# Substitutions in an antibody Fv against a beta-lactamase hydrolase-like protein

The target was the beta-lactamase hydrolase-like protein phosphatase-like domain-containing protein from Gammaproteobacteria.

Target sequence, possibly a single domain: MPDSTQDNTQDNLRYIKLTDTVAASPQITADDMSAVAAAGYKIVINNRPDGEAMGQPTSEELRQAAEAAGLEYHYYPLNAFNYPGDDLSAMAALFDDPRGVFAFCRSGTRSSNLWISSRSGDAQGQARQHAQQLGFDVSMSMA

Starting Fv, with heavy chain (HC) and light chain (LC) each numbered sequentially: VH: QVQLQESGPGLVKPSETLSLTCTVSGFSVSSSIWHWVRQAPGKGLEWLGVINSKGKTAYNTPFTSRLTISVDTSKNQFSLKLSSVTAADTAVYYCAREVDDGFLHWGQGTLVTVSS VL: EIVLTQSPDFQSVTPKEKVTITCRASQSVDDVLHWYQQKPDQSPKLLIKHASELESGIPSRFSGSGSGTDFTLTINSLEAEDAATYYCQQGLLLPFTFGQGTKLEIK

The two are predicted to dock like this:
């Protein structure tokens, strides 16, 4: 897993690089958006439905912070009922964007599986194997 | 405070339709994901199905041909209909609200007996 | 579907004992595994969410651990009121499934 111990004190951001341009992360805060931009990502995908936990930042709060940091923001909430959501092809296009995608949910599991599911053909199996080697649970992409 | 309460007939004849309603208070039925779970006497918990805020449903495999879950936003309720019942459908039926992928709020449960 | 197998099915216990209940999943459920307590004639009550997170209002003698396929619910210093049936439940994938239950009785 990527180790953030070498980040400065304002960069407590924890995430795993799935590729050179795609990251998966646990829940972030509005204050984290400047660190996401500084890490070189341009697109943020929020895969966590509003209201899952007490104290969870709302999508609207995170959108405002992302846009203030110059980031493009997408709310694509996922749970066991709706996975992989209603527009997987749109998510695939975002993950393919060379400017870089930072996707998050509660633990990063939904976001990493969404990336796997968005791959086509042999690339999906390769993505799943890669994510599994990084330590992700890949079960959602197999359903 | 969120409260759920099941209601409906406690006795249903074989081959007929079991119909239950869950009344939700303290929260909007259109703002959450709602489940039905049952428990036969002396047995474990069995998940039946789910309905989301857009009215989309999913049902456990054994029930796909017999189960209908629906929502009535004007009454702040969601409902269960199980057709062609047999004695095997005798159970306590619970409605539940999903929070954090689990069931935080449960109704009190209602016993439905299938008997002639 | 993901099958959850609890062990033991039944245990007769003495107050103040430490009790361990296990839940094994047929495939990984990550940490999306919850524990419920059900007393006679009552609805289930959520105790532990996401394997190890104690739900608000639940006594600290309850704890949970595990991830992937192997999970444990622990009751430290059992109290008489803990006599109940305990269920694990996975919420990662539909259909949601429950373990078969573990009944604890007081000797």
């Amino acid at each position: 897993m990527p180790d953030s111990t070498q980040d400065n004190t304002q960069d407590n951001l924890r995430y795993i690089k799935l590729t050179d341009t795609v990251a998966a992360s646990p829940q972030i805060t509005a204050d984290d958006m400047s660190a996401v931009a500084a890490a070189g990502y341009k697109i943020v995908i929020n895969n966590r439905p509003d209201g899952e936990a007490m104290g969870q930042p709302t999508s609207e709060e995170l959108r405002q912070a992302a846009e203030a940091a110059g980031l493009e923001y997408h709310y694509y909430p996922l749970n066991a009922f709706n996975y992989p959501g209603d527009d997987l092809s749109a998510m695939a296009a975002l993950f393919d964007d060379p400017r870089g995608v930072f996707a998050f949910c509660r633990s990063g599991t939904r976001s990493s599986n969404l990336w796997i599911s968005s791959r086509s053909g042999d690339a999906q199996g390769q993505a799943r194997q890669h994510a599994q080697q990084l330590g992700f649970d890949v079960s959602m992409s197999m359903a | 405070q969120v409260q759920l309460q099941e209601s409906g007939p406690g006795l249903v004849k074989p081959s007929e339709t079991l119909s239950l309603t869950c009344t939700v208070s303290g929260f909007s039925v259109s703002s959450s994901i709602w489940h039905w779970v049952r428990q036969a006497p002396g047995k474990g918990l069995e998940w039946l199905g789910v309905i989301n805020s857009k009215g989309k449903t999913a049902y456990n495999t054994p029930f796909t041909s017999r189960l209908t879950i629906s929502v009535d936003t004007s009454k702040n309720q969601f409902s269960l209909k199980l057709s062609s019942v047999t004695a095997a459908d005798t159970a306590v039926y619970y409605c539940a609200r999903e929070v954090d992928d689990g069931f935080l709020h449960w109704g009190q449960g209602t016993l439905v007996t299938v008997s002639s | 579907e993901i099958v959850l197998t609890q062990s033991p099915d039944f245990q007769s216990v003495t107050p103040k004992e430490k009790v361990t209940i296990t839940c094994r999943a047929s495939q990984s459920v990550d940490d999306v595994l919850h524990w419920y307590q059900q007393k006679p004639d009552q609805s289930p009550k959520l105790l532990i969410k996401h394997a190890s997170e104690l739900e608000s209002g639940i006594p600290s003698r309850f704890s949970g651990s595990g991830s992937g396929t192997d999970f444990t619910l622990t009751i430290n210093s059992l109290e008489a009121e803990d006599a109940a049936t305990y269920y694990c439940q996975q919420g990662l994938l539909l259909p949601f499934t429950f373990g078969q239950g573990t009944k604890l009785e007081i000797k």

All structures and binding effects came from modelled interfaces, and none was measured.

## Design 1: L to I at LC position 92

Introduced into the starting Fv, L to I at LC position 92, in CDR-L3, produced a loss in predicted binding. Isoleucine moves the side-chain branch closer to the backbone, but neither version could be placed reliably on the target, so no contact explained the loss. The starting Fv remained the working design.

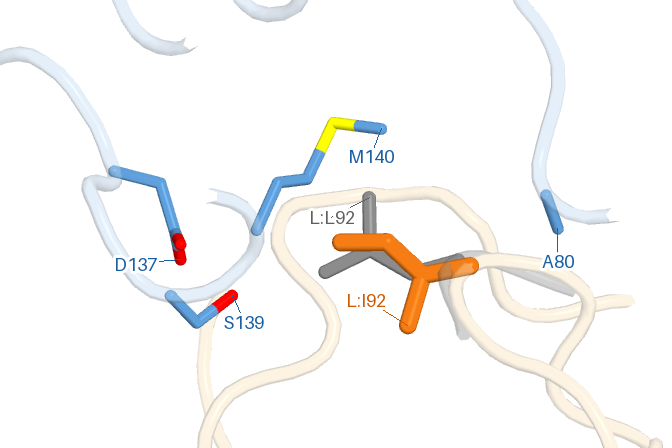
L to I at LC position 92, with the old side chain gray, the new one orange, and target A80, D137, S139 and M140 blue. Here and below, any dashes link polar atoms that lie close in one sampled model; some don't hold up in repeat predictions, and the text doesn't count them.

## Design 2: D to N at HC position 100

Predicted binding decreased with D to N at HC position 100, in CDR-H3. The binding geometry stayed uncertain. Removing the negative charge while keeping a similar shape did not help, and the substitution was dropped.

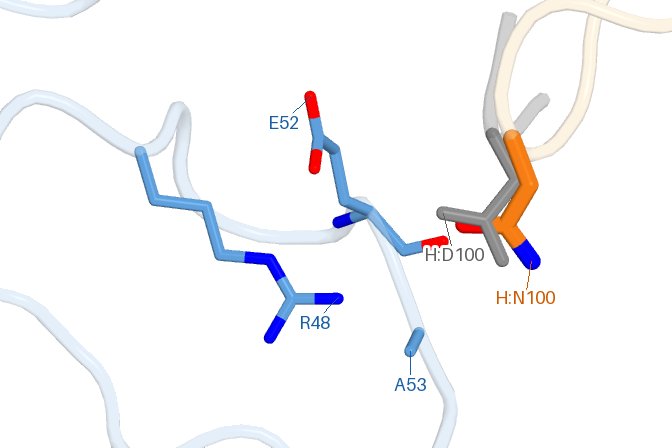
D to N at HC position 100, with target R48, E52 and A53.

## Design 3: D to G at HC position 100

D to G at HC position 100 gave what was predicted to be a far better binder than the working design. The complex now had a well-defined arrangement, in which HC G100 grazed target E52. Relief of repulsion between acids may have contributed, but asparagine had also removed the charge. Glycine's small size or backbone freedom was therefore the likelier explanation. This became the working design.

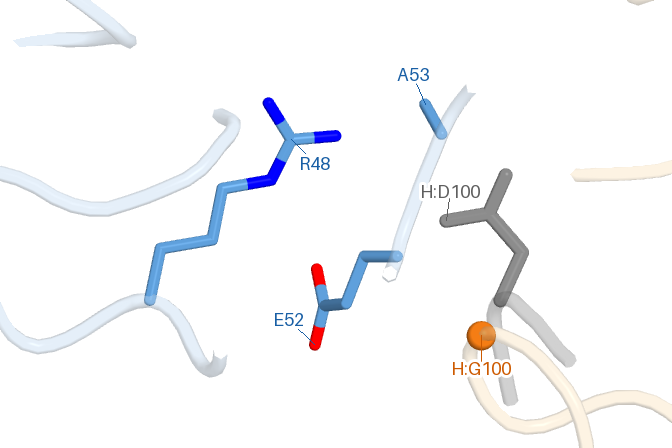
D to G at HC position 100, with target R48, E52 and A53.

## Design 4: V to N at HC position 99, Q to S at LC 27, H to W at LC 50

With V to N at HC position 99, Q to S at LC 27 and H to W at LC 50 in place, the target was predicted to be engaged far worse. HC N99 brushed target G51 and E52, where valine had brushed only G51. In CDR-L1, LC S27 lost glutamine's faint contact with target S139. In CDR-L2, LC W50 lay against target R106, as histidine had. No single substitution could be blamed, and none was kept.

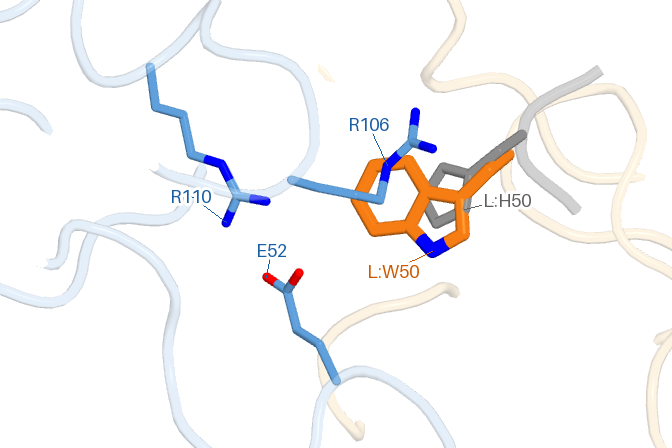
H to W at LC position 50, with target E52, R106 and R110.

## Design 5: H to D at LC position 50

In predicted binding, the variant with H to D at LC position 50 was severely impaired. An acid might seem a natural partner for target R106, yet the complex lost its reliable placement. Histidine's ring perhaps gave the arginine a packing surface that aspartate could not, and it stayed.

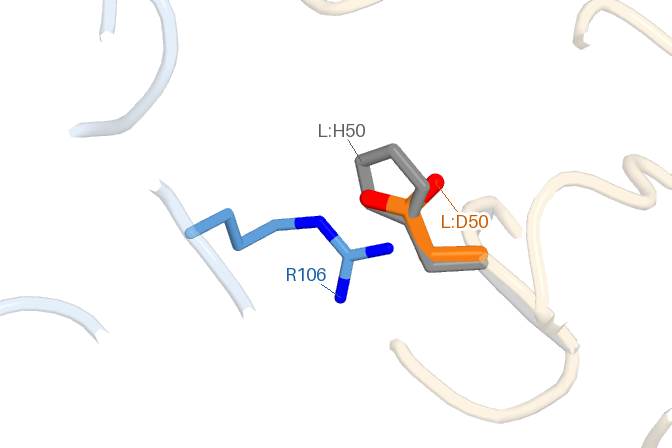
H to D at LC position 50, laid onto the earlier design's pose, with target R106.

## Design 6: D to W at LC position 31, H to E at LC 50, L to F at LC 93

Together, D to W at LC position 31, H to E at LC 50 and L to F at LC 93 made the binder far inferior in the predictions. Previously, LC D31 had formed a salt bridge with target R106, LC H50 had rested against that arginine, and LC L93 had contacted target S139 and M140. The variant had no dependable placement and was discarded. Disturbing the partners of target R106 was a plausible but untested cause.

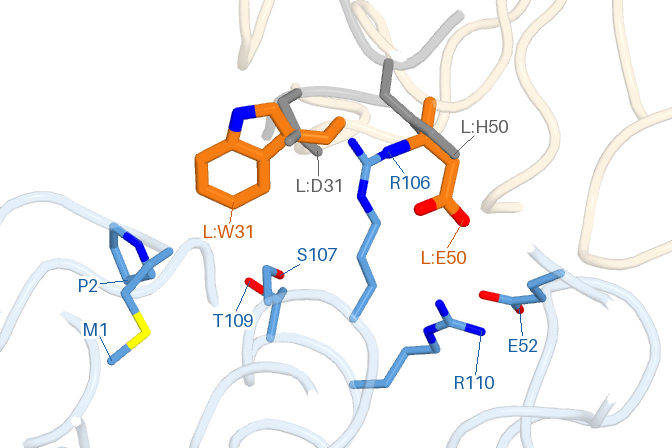
D to W at LC position 31 and H to E at LC 50, with target E52, R106, S107, T109 and R110.

## Design 7: N to W at HC position 52, H to E at LC 50, L to I at LC 92

Introduced into the working design, N to W at HC position 52, H to E at LC 50 and L to I at LC 92 produced a large loss in predicted binding. The original residues had packed against target F81, R106 and M140, respectively, while the new contacts could not be assigned. An acid at LC 50 again accompanied a loss, though its share could not be separated. The set was dropped.

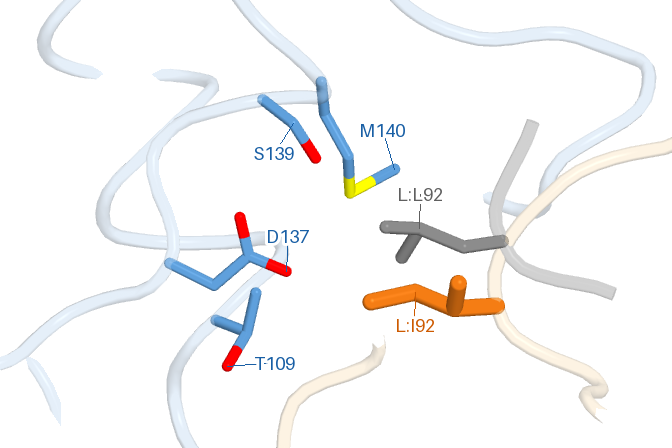
L to I at LC position 92, with target T109, D137, S139 and M140.

## Design 8: D to S at LC position 30

Computed binding fell with D to S at LC position 30, in CDR-L1. Aspartate had hydrogen-bonded to target T109 and packed against T109 and D137. Serine still lay against target D137 and made a backbone hydrogen bond to it, but lost T109, probably through its shorter reach. A new salt bridge between LC E53 and target R106 did not make up the difference, so aspartate stayed.

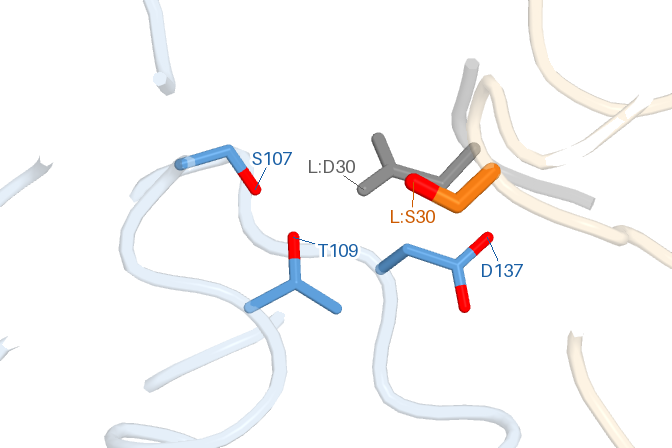
D to S at LC position 30, with target S107, T109 and D137.

## Design 9: S to A at LC position 28, L to F at LC 92, L to Q at LC 93

S to A at LC position 28, L to F at LC 92 and L to Q at LC 93 gave a far poorer predicted binder. Alanine lacks the hydroxyl of LC S28, which had hydrogen-bonded to target D137. Both leucines had packed against target M140, which a rigid ring and a polar amide may have suited less well. Without a trustworthy geometry, the cause stayed unresolved. None was retained.

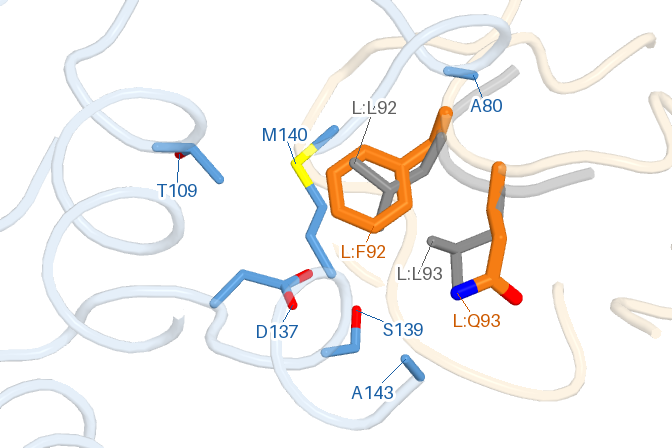
L to F at LC position 92 and L to Q at LC 93, with target D137, S139, M140 and A143.

## Design 10: V to I at HC position 99

With V to I at HC position 99 in place, the target was predicted to be engaged better. Valine had lightly touched target G51, and isoleucine also reached E52. The extra carbon may have improved the fit against this target loop, although such faint contacts explained little. The substitution joined HC G100 in the working design.

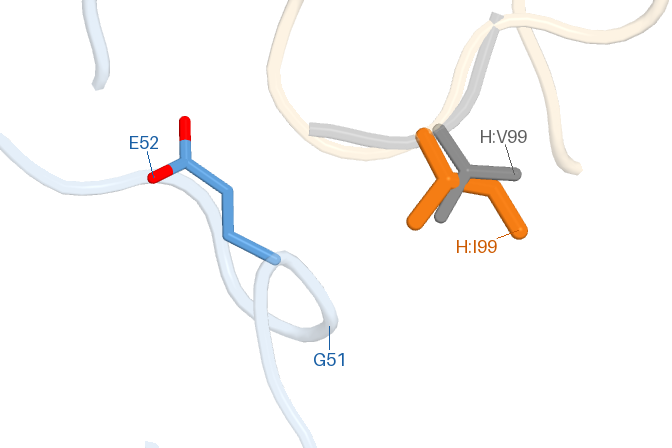
V to I at HC position 99, with target G51 and E52.

## Design 11: D to S at LC position 30, alongside HC I99

On this new background, D to S at LC position 30 left predicted binding greatly impaired. Serine preserved the packing and backbone hydrogen bond with target D137 but lost the hydrogen bond and packing with T109. This strengthened the inference that reaching target T109 mattered, and LC D30 was kept.

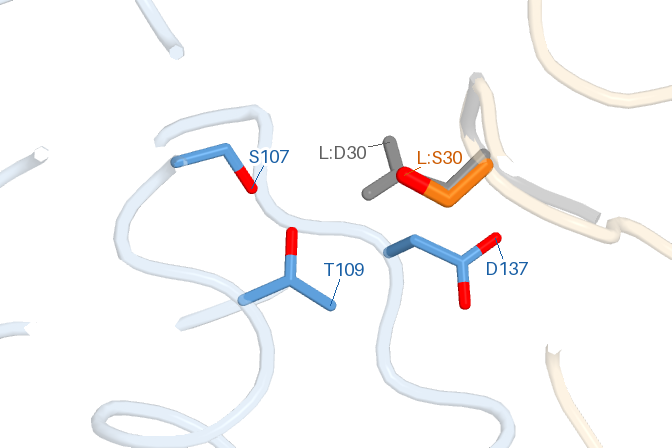
D to S at LC position 30, with target S107, T109 and D137.

## Design 12: G to V at LC position 91

G to V at LC position 91, in CDR-L3, was predicted to make the binder far inferior to the working design. Both residues only skimmed target A80, and LC E53 gained a salt bridge with target R106, so the contacts did not explain the loss. Valine may have strained the loop. Glycine stayed.

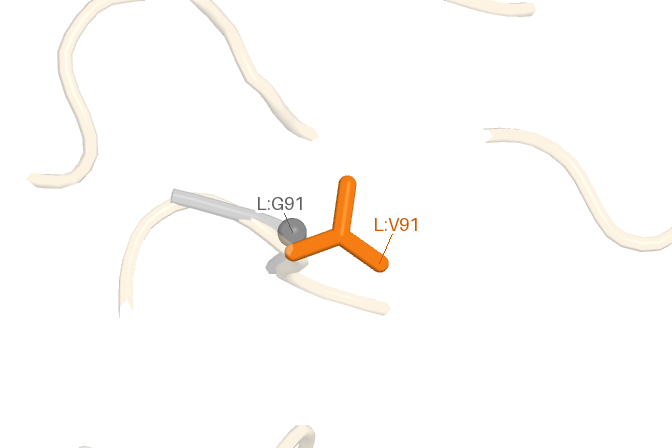
G to V at LC position 91, with no target residue near enough to draw.

## Design 13: L to I at LC position 92, alongside HC I99 and G100

Introduced into the working design, L to I at LC position 92 produced a large loss in modelled binding. Isoleucine still met target M140, as leucine had, but neighbouring LC L93 no longer did. Branching nearer the backbone possibly shifted the loop, a way for even a conservative substitution to disturb a neighbour. Leucine was retained.

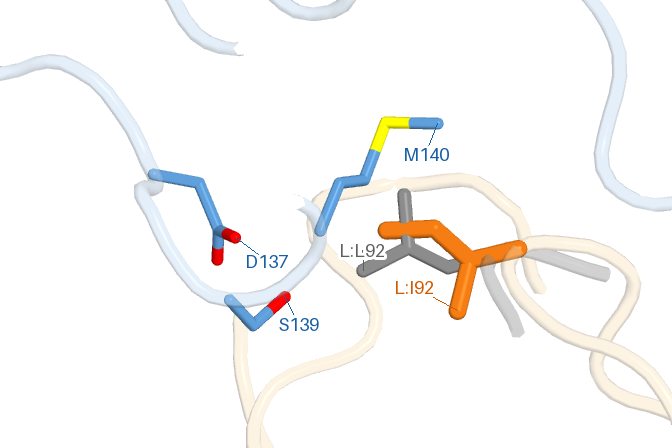
L to I at LC position 92, with target D137, S139 and M140.

## Design 14: V to E at LC position 32

Predicted binding decreased sharply with V to E at LC position 32, in CDR-L1. Glutamate formed a salt bridge with target R106, which valine had only grazed. However, LC D30 lost its backbone hydrogen bond to target D137, and HC D101 came close to the like-charged target E52. These costs apparently outweighed the new bridge, and valine stayed.

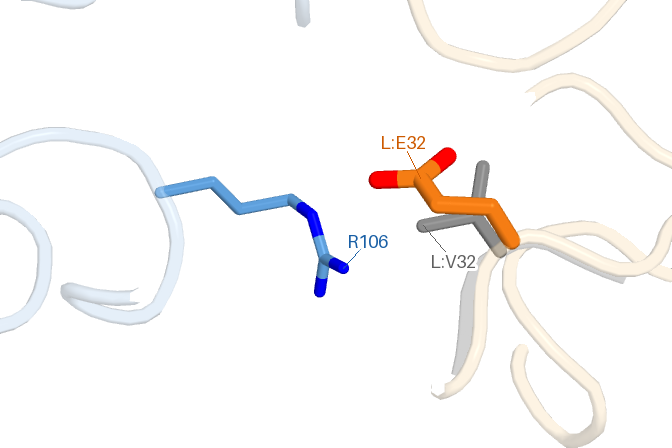
V to E at LC position 32, with target R106.

## Design 15: I to L at HC position 33, N to D at HC 52, A to K at HC 58

I to L at HC position 33, N to D at HC 52 and A to K at HC 58 gave a better predicted binder than the working design. Position 33 in CDR-H1 and positions 52 and 58 in CDR-H2 packed against target F81 both before and after. HC K58 added a hydrogen bond to that residue's backbone. Lysine can lay its carbon chain against a ring while its amine reaches a carbonyl, which may have helped, but the gain belonged to the set. All were kept.

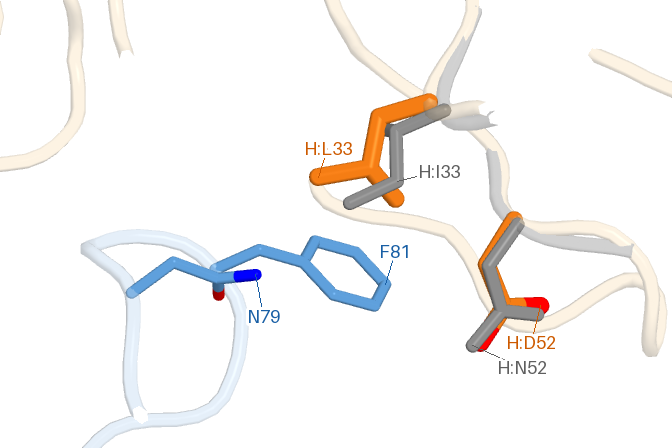
I to L at HC position 33 and N to D at HC 52, with target N79 and F81.

## The resulting Fv

Design 15 was the best overall, with a confidently modelled interface and far better predicted binding than the start. It carried HC L33, D52, K58, I99 and G100, with the LC unchanged.

Final sequence: VH: QVQLQESGPGLVKPSETLSLTCTVSGFSVSSSLWHWVRQAPGKGLEWLGVIDSKGKTKYNTPFTSRLTISVDTSKNQFSLKLSSVTAADTAVYYCAREIGDGFLHWGQGTLVTVSS VL: EIVLTQSPDFQSVTPKEKVTITCRASQSVDDVLHWYQQKPDQSPKLLIKHASELESGIPSRFSGSGSGTDFTLTINSLEAEDAATYYCQQGLLLPFTFGQGTKLEIK

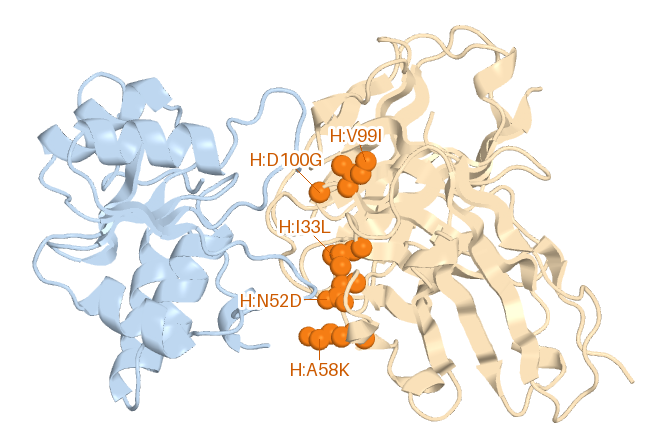
The final complex, with the target pale blue, the binder pale orange and the substituted side chains as orange spheres.

## What the predictions favored

Around target F81, the predictions favored aliphatic surfaces from HC L33, V50, K56 and K58 and LC L94, joined by HC D52, with HC K58 also donating a hydrogen bond. LC L94 and F96 covered target A80. Near target G51 and E52, isoleucine was preferred at HC 99 and glycine at HC 100.

Target R106 was best served by an acid at LC 31 and histidine at LC 50. Target T109 and D137 suited the hydrogen-bonding side chains of LC D30 and S28, respectively, while target M140 suited leucines at LC 92 and 93.

The substitutions to avoid were acids at LC 32 or 50, serine at LC 30, and beta-branched residues at LC 91 or 92. An added salt bridge to target R106 never came with better predicted binding, so preserving the existing packing and hydrogen bonds appeared to matter more.